# Reading the interface of a minibinder against a Calyptratae single domain-containing protein

The site on this single domain-containing protein from Calyptratae posed a mixed chemical problem. Built mostly from loops, it placed leucine, proline and tyrosine surfaces among glutamates, an arginine and exposed backbone. A binder had to cover the nonpolar patches without leaving nearby polar groups stripped of water and unpaired.

Target sequence: MKFLVFTAFVTLFTVGFAYQSVGYYNDPAHPGKCVYQGMVLSPGEEGKVKGKCVSMLCANEDGLATVLGCPEEYVGPPCKLGDFVNIDAAYGECCRRHVICS

Starting 94-residue minibinder: QNYFDLEHAYSIFGAQQKLQIRLIQKGENPGLVEALQIGLEGVDFMLDNPPSSSERDEIYEAIHSELAKFFKEDPGNKQLKRILDLLEEAIRAQ

Computed backbone of the complex, before any changes:
């Protein structure tokens, strides 16, 4: 309980929306659907963007949806983040990146 | 350090994100939405601040304990069961 309170105070001043965004993703060619980067989703459906570790959760017939991305990962010297280990893995698992250390 | 299991951490984070967003979209269960937010922040904290194995397990157990209360009230929630199963696997993975 108490460790979660201090976390909420500190980390929320950063760009806490870096791994999700809400918007309207409609297309007249697909009425009642969410349309995003090759996906056509009905309300209640979810999909993963091919070639990216990004997921969309379609909310309603107006195209309201939430786009999810990976949380930030810290890697300090002498290491840095490389490419995704498996970009085609299920969302969540696809967020894992190689760690490259000198 | 093999205690730093990013595969479990990202899976738990993703499962929590999906359930929380569905509850928000439906306007349901604000208590569970809050509990999931705290859990997401706990996992995100560990991604930024790699913990020892015992510190990791303490955080996972705290998240599990809070979410299990909601599962007890709604045992048909398959998404919540998945999160609990992933947490249990992560604690046992050592």
């Amino acid at each position: 309980m108490k460790f979660l309170v201090f976390t909420a105070f500190v980390t929320l001043f950063t760009v806490g929306f870096a791994y999700q965004s809400v918007g309207y993703y409609n297309d007249p060619a697909h009425p009642g659907k969410c349309v995003y980067q090759g996906m056509v989703l009905s309300p209640g459906e979810e999909g993963k963007v091919k070639g990216k570790c990004v997921s969309m959760l379609c909310a309603n017939e107006d195209g309201l949806a939430t786009v999810l991305g990976c949380p930030e990962e810290y890697v300090g010297p002498p290491c840095k983040l490389g490419d995704f280990v498996n970009i085609d893995a299920a969302y969540g698992e696809c967020c894992r990146r190689h760690v490259i250390c000198s | 350090q093999n205690y730093f299991d990013l595969e479990h951490a990202y899976s738990i984070f993703g499962a929590q994100q999906k359930l929380q967003i569905r509850l928000i979209q439906k306007g349901e269960n604000p208590g569970l939405v809050e509990a999931l937010q705290i859990g997401l922040e706990g996992v995100d904290f560990m991604l930024d601040n790699p913990p020892s194995s015992s510190e990791r397990d303490e955080i996972y157990e705290a998240i599990h304990s809070e979410l299990a209360k909601f599962f007890k009230e709604d045992p048909g929630n398959k998404q919540l069961k998945r999160i609990l199963d992933l947490l249990e696997e992560a604690i046992r993975a050592q």

Every structure and binding outcome here came from computation, not experiment. At the start, the binder's first helix supplied most contacts, with help from the preceding loop and the second helix. Each round was compared with the parent sequence, meaning the best design up to that point.

## Round 1: S11H + D44R

S11H + D44R ranked far lower than the parent sequence. Binder Ser11 had only grazed target Glu93, and Asp44 lay at the edge of target Pro71 and Glu72. The variant could not be placed reliably, so contacts did not explain the drop or single out either substitution.

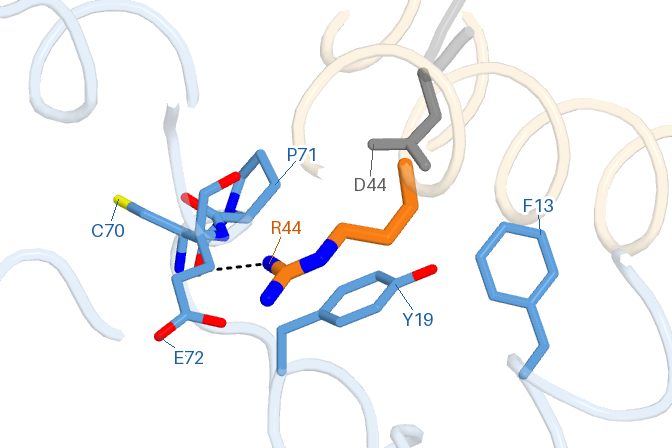
D44R near target Phe13, Tyr19, Cys70, Pro71 and Glu72, with the old side chain gray, the new one orange and target residues blue. These views use one predicted model apiece and draw its polar contacts as dashes; the text follows the consensus of the predictions, so the two can differ.

## Round 2: Q17I + D48M

Q17I + D48M was predicted to be severely damaging, and no dependable complex emerged. Binder Gln17 had rested against target Tyr91 and hydrogen-bonded to it, whereas Asp48 made little contact. Isoleucine's side chain cannot form that bond, a plausible cost, although the substitutions were not separated.

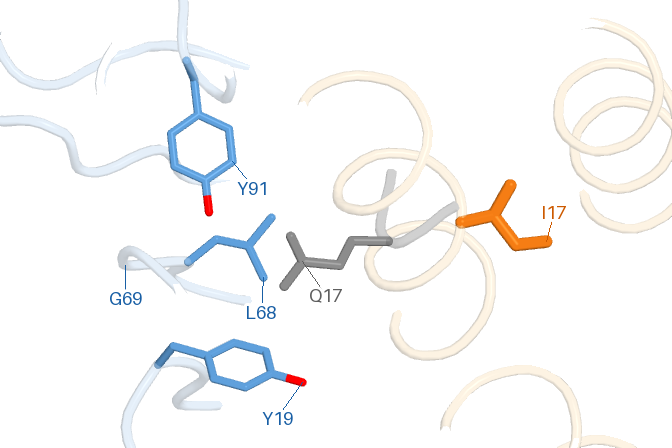
Q17I beside target Tyr19, Leu68, Gly69 and Tyr91.

## Round 3: K18R

K18R left the ranking about level and was not kept. In the first helix, Arg18 preserved the salt bridge to target Glu46 but lost lysine's packing against Glu46, Leu57 and Tyr91. The positive charge seemed to matter more than the exact fit.

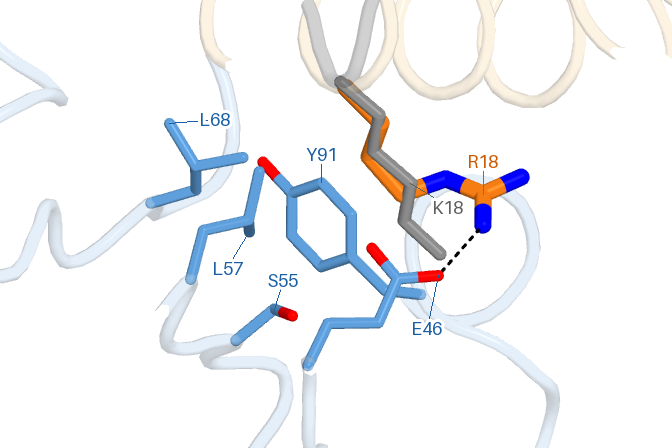
K18R among target Glu46, Ser55, Leu57, Leu68 and Tyr91.

## Round 4: F13I

With F13I, the modelled interaction got much weaker. Binder Phe13 had spanned target Tyr19 and Pro71, but isoleucine reached only Tyr19. Binder Gln17 also lost its packing on target Tyr91, and new contacts elsewhere did not compensate. Aromatic faces suit both tyrosine and proline rings, and a shorter, branched chain apparently could not bridge them.

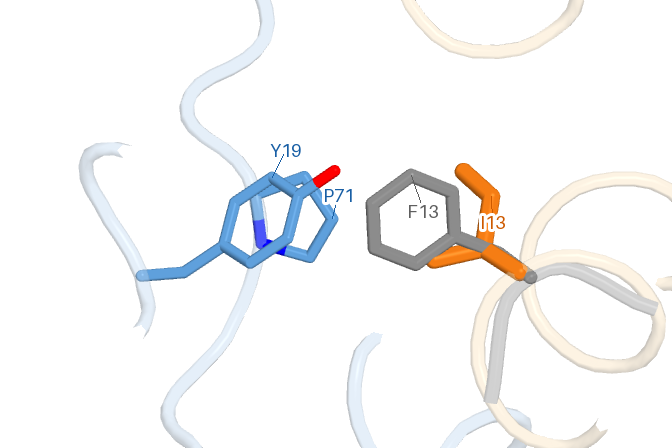
F13I next to target Tyr19 and Pro71.

## Round 5: D44E + D48I

D44E + D48I ranked higher and became the parent sequence. Both second-helix aspartates had hardly reached the target. The longer Glu44 lay against target Tyr19 and Glu72 and hydrogen-bonded to the latter's backbone, while Ile48 covered target Glu72 and Glu73. Binder Gln17 gained a bond to the backbone of target Gly69. Better reach and less negative charge beside an acidic loop may both have helped.

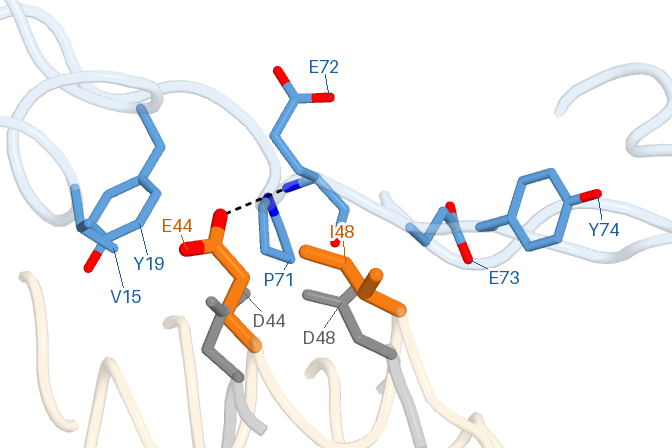
D44E + D48I with target Val15, Tyr19, Pro71, Glu72, Glu73 and Tyr74.

## Round 6: K18R + E44S

K18R + E44S was inferior by the score. Binder Arg18 kept the salt bridge, but Ser44 left target Tyr19 and Glu72 for Phe17, the binder shifted, and its Ile48 lost its packing. Since K18R alone had been neutral in the earlier background, the short serine was the likelier cause.

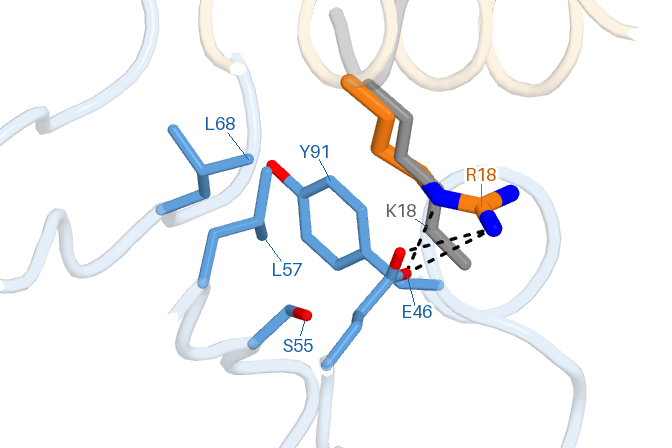
K18R near target Glu46, Ser55, Leu57, Leu68 and Tyr91.

## Round 7: L47Y

L47Y ranked lower. Like leucine, this second-helix tyrosine touched target Pro71 and Glu73 and shared a backbone hydrogen bond with Tyr74. However, binder Gln17 and Glu44 lost their bonds to target Gly69 and Glu72, suggesting that accommodating the hydroxyl-bearing ring disturbed its surroundings.

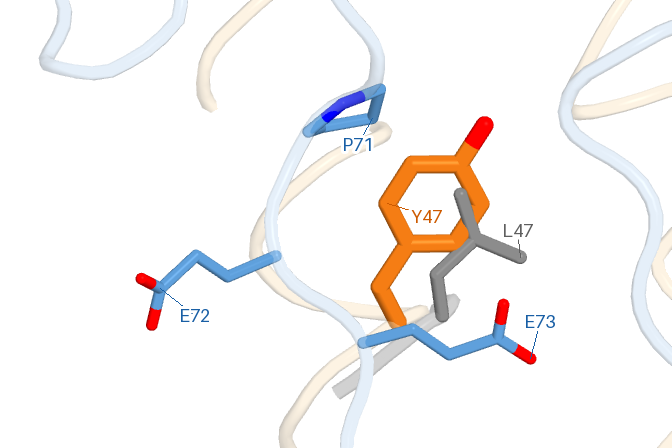
L47Y against target Pro71, Glu72 and Glu73.

## Round 8: Q17Y + I48H

The modelled interaction became far weaker with Q17Y + I48H, and the binder's placement was uncertain. Its Gln17 had hydrogen-bonded to target Gly69 and Tyr91, and its Ile48 had covered the acidic loop. Rigid rings may have fitted either spot poorly.

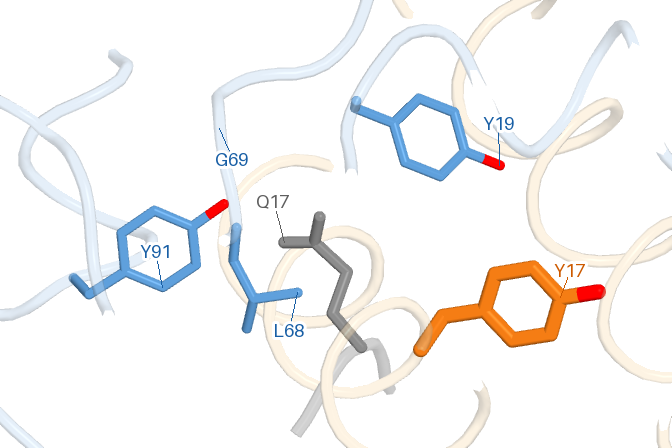
Q17Y, laid onto the earlier design's pose, with target Tyr19, Leu68, Gly69 and Tyr91.

## Round 9: Y10W

Y10W was predicted to be damaging. In the first helix, tryptophan still met target Pro71, Glu73, Cys95 and Arg96, without tyrosine's hydrogen bond to Glu73. Binder Gln17 and Glu44 also lost bonds to the target backbone, so the larger ring may have unsettled the wider interface.

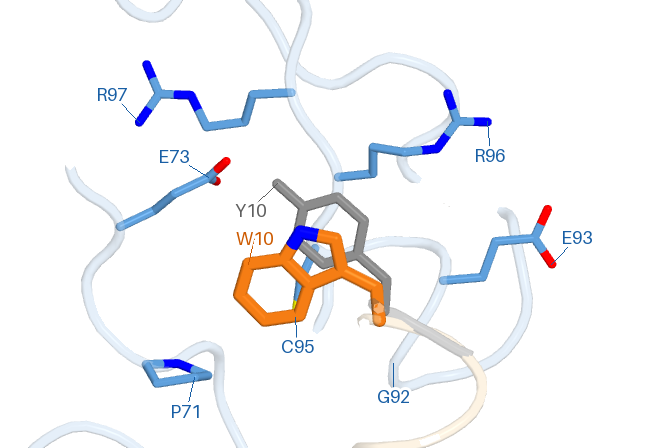
Y10W amid target Pro71, Glu73, Gly92, Glu93, Cys95, Arg96 and Arg97.

## Round 10: E7F + E44I

E7F + E44I ranked below the parent sequence. In the binder's opening loop, Phe7 retained contact with target Arg96 and added Glu93. Binder Ile44 stayed on target Tyr19 but gave up both packing and hydrogen bonding with Glu72. This echoed round 6, though E7F could also have contributed.

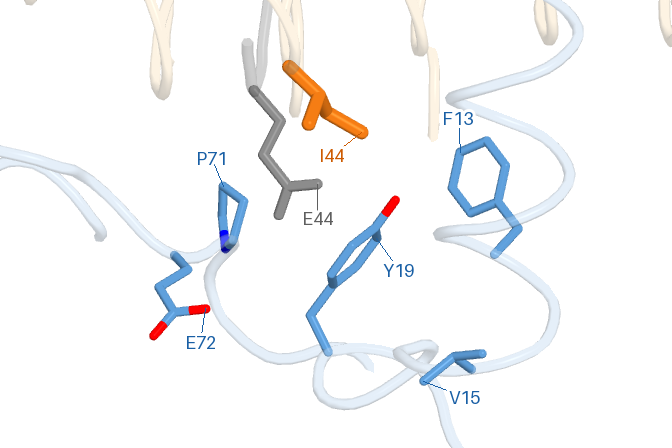
E44I near target Phe13, Val15, Tyr19, Pro71 and Glu72.

## Round 11: I21V

I21V was predicted to be advantageous and was carried forward. Valine, one carbon smaller, kept the same nonpolar contacts with target Leu57 and Thr66. Binder Lys18 regained target Leu57, and binder Gln37 formed a hydrogen bond to target Tyr19. Trimming the side chain perhaps let the helices settle more comfortably.

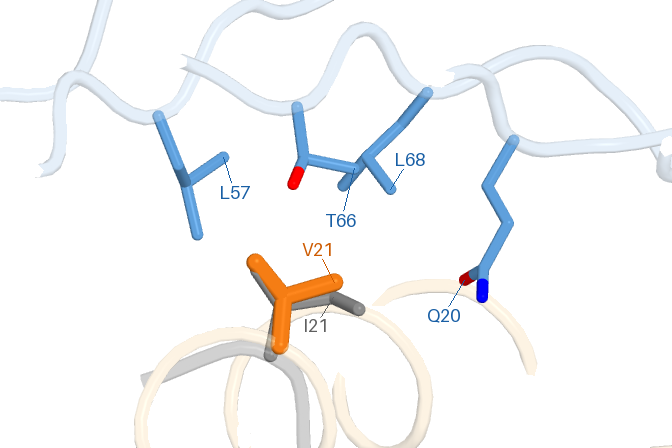
I21V beside target Gln20, Leu57, Thr66 and Leu68.

## Round 12: K18A + R22F

K18A + R22F was far inferior by the score and gave no trustworthy arrangement. Binder Lys18 had paired with target Glu46, while Arg22 had hydrogen-bonded to the backbone of target Gly44, Glu45 and Cys58. Neither replacement could supply that chemistry, so the first helix probably lost polar anchoring.

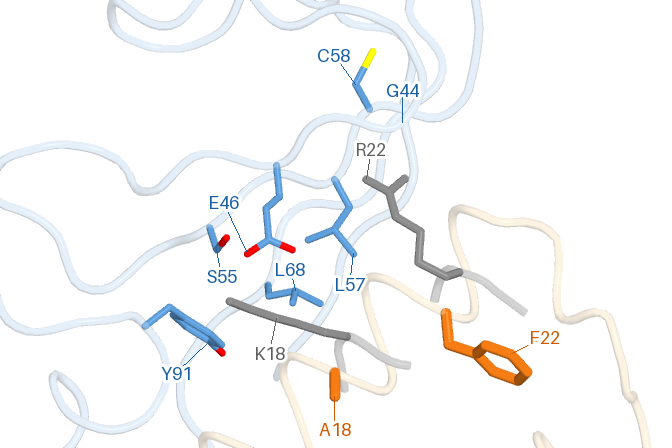
K18A + R22F, laid onto the earlier design's pose, with target Gly44, Glu46, Ser55, Leu57, Cys58, Leu68 and Tyr91.

## Round 13: A93Q

A93Q was predicted to be tolerated, and the parent sequence stood. This fourth-helix position made no lasting target contact with either side chain, consistent with the unchanged rank.

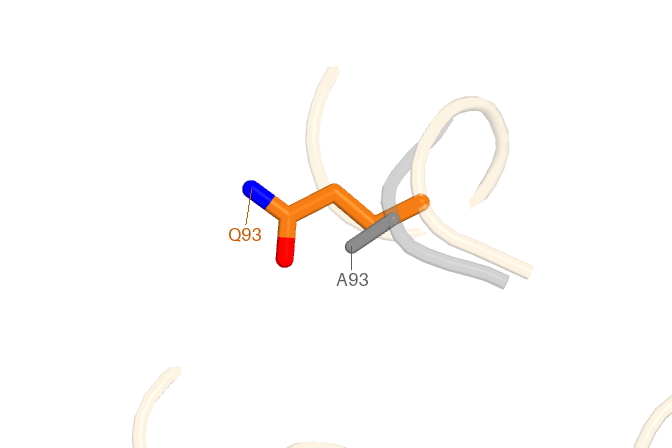
A93Q, with no target residue close enough to draw.

## Round 14: Q37R + E41M

Q37R + E41M weakened the modelled interaction. In the second helix, Arg37 lost glutamine's hydrogen bond to target Tyr19. Binder Met41 and Phe45 picked up target Leu12 and Ala8, respectively, outside the main site. Those additions evidently did not offset the costs, which could not be assigned to either substitution.

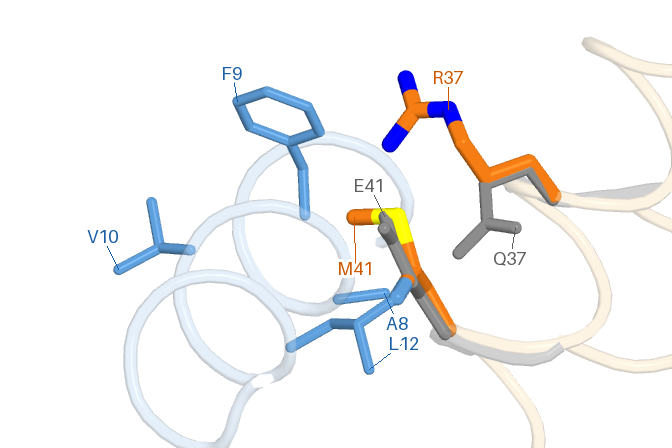
Q37R + E41M, with the old binder laid onto the new pose, near target Ala8, Phe9, Val10 and Leu12.

## Round 15: Q1N + Y10F

Q1N + Y10F ranked about the same and was not adopted. Binder position 1 stayed unengaged. Phe10 retained target Pro71, Cys95 and Arg96 but lost Glu73, hydrogen bond included. The hydroxyl thus looked dispensable, supporting bulk as tryptophan's problem in round 9.

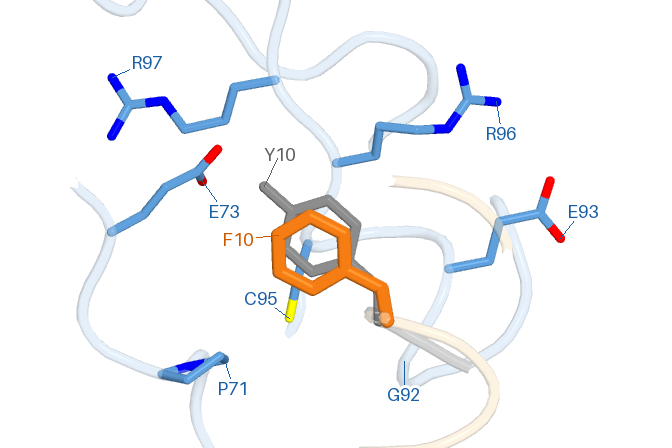
Y10F amid target Pro71, Glu73, Gly92, Glu93, Cys95, Arg96 and Arg97.

## Round 16: Y3P + L47F

With Y3P + L47F, the modelled interaction held steady, and the parent sequence remained. Binder position 3 had no stable contact before or after, and Phe47 reproduced leucine's contacts. Binder Gln17 and Gln37 lost bonds to target Tyr19 without evident net cost. Tyrosine's hydroxyl may therefore have been the difficulty in round 7, though the backgrounds differed.

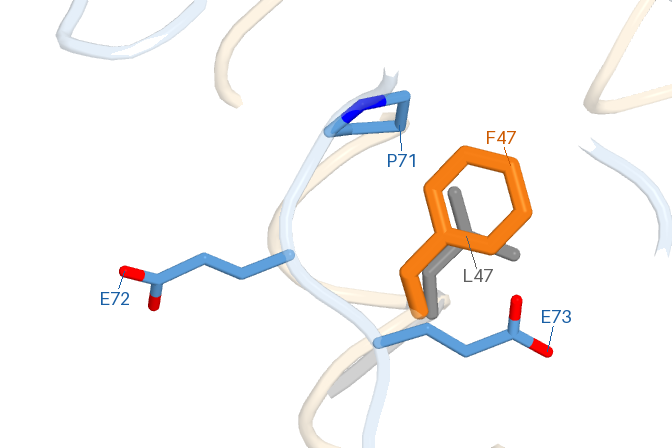
L47F, with the old binder laid onto the new pose, against target Pro71, Glu72 and Glu73.

## Round 17: L6D + L40M

L6D + L40M was superior by the score, and both substitutions were kept. Binder position 6 still lacked a steady contact, and position 40 still only brushed target Tyr19. Elsewhere, binder Asn2 gained a backbone hydrogen bond with target Gly76, and binder Tyr3 settled on target Val75 and Val99. The benefit seemed indirect, perhaps through a rearranged opening loop, and neither substitution could be credited alone.

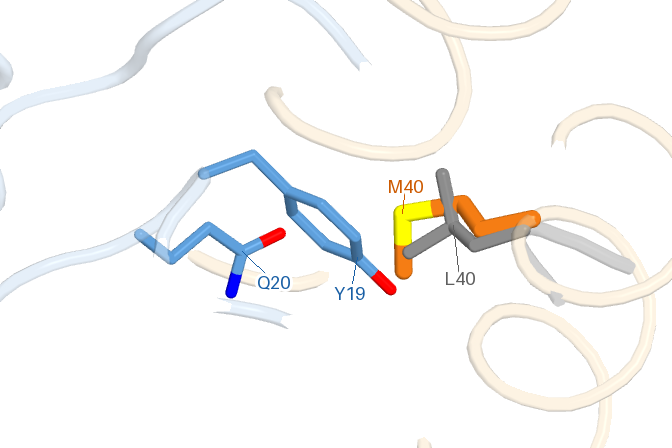
L40M, with the old binder laid onto the new pose, near target Tyr19 and Gln20.

## Round 18: F13L + R22E

F13L + R22E ranked far lower, with no convincing placement. Leucine removed the binder ring spanning target Tyr19 and Pro71. Glutamate replaced binder Arg22's hydrogen-bond donors with a negative charge near target Glu45 and Glu46. Either change could plausibly have caused the drop.

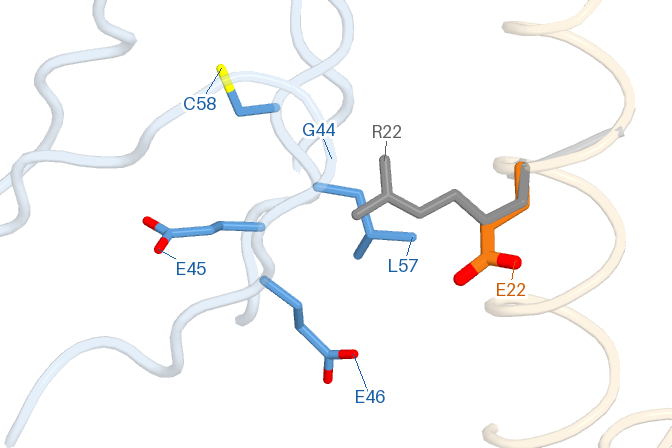
R22E, laid onto the earlier design's pose, with target Gly44, Glu45, Glu46, Leu57 and Cys58.

## What the predictions favored

The best design came from round 17, carried L6D + I21V + L40M + D44E + D48I, and ranked far above the start, with a confidently predicted interface.

Final sequence: QNYFDDEHAYSIFGAQQKLQVRLIQKGENPGLVEALQIGMEGVEFMLINPPSSSERDEIYEAIHSELAKFFKEDPGNKQLKRILDLLEEAIRAQ

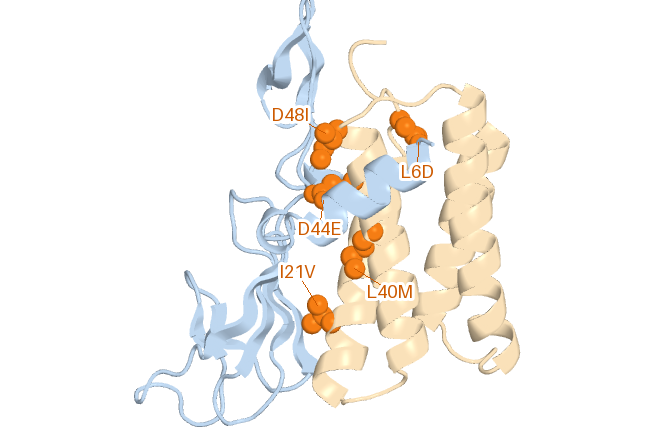
The final complex, with the target pale blue, the binder pale orange and side chains differing from the start as orange spheres.

On the binder's first helix, the predictions favored tyrosine or phenylalanine at 10, phenylalanine at 13 across target Tyr19 and Pro71, and a compact valine at 21. Polar anchors surrounded these: glutamine at 17 for target Gly69 and Tyr91, a positive charge at 18 for target Glu46, and arginine at 22 for exposed backbone. Positions 17 and 22 were changed only in pairs, making their roles less certain.

On the second helix, they favored glutamate at 44, long enough to reach the backbone of target Glu72 despite the like charge, with leucine or phenylalanine at 47 and isoleucine at 48. They argued against tryptophan at 10, tyrosine at 47, removing the ring at 13, and trading polar anchors for side chains unable to make the same bonds.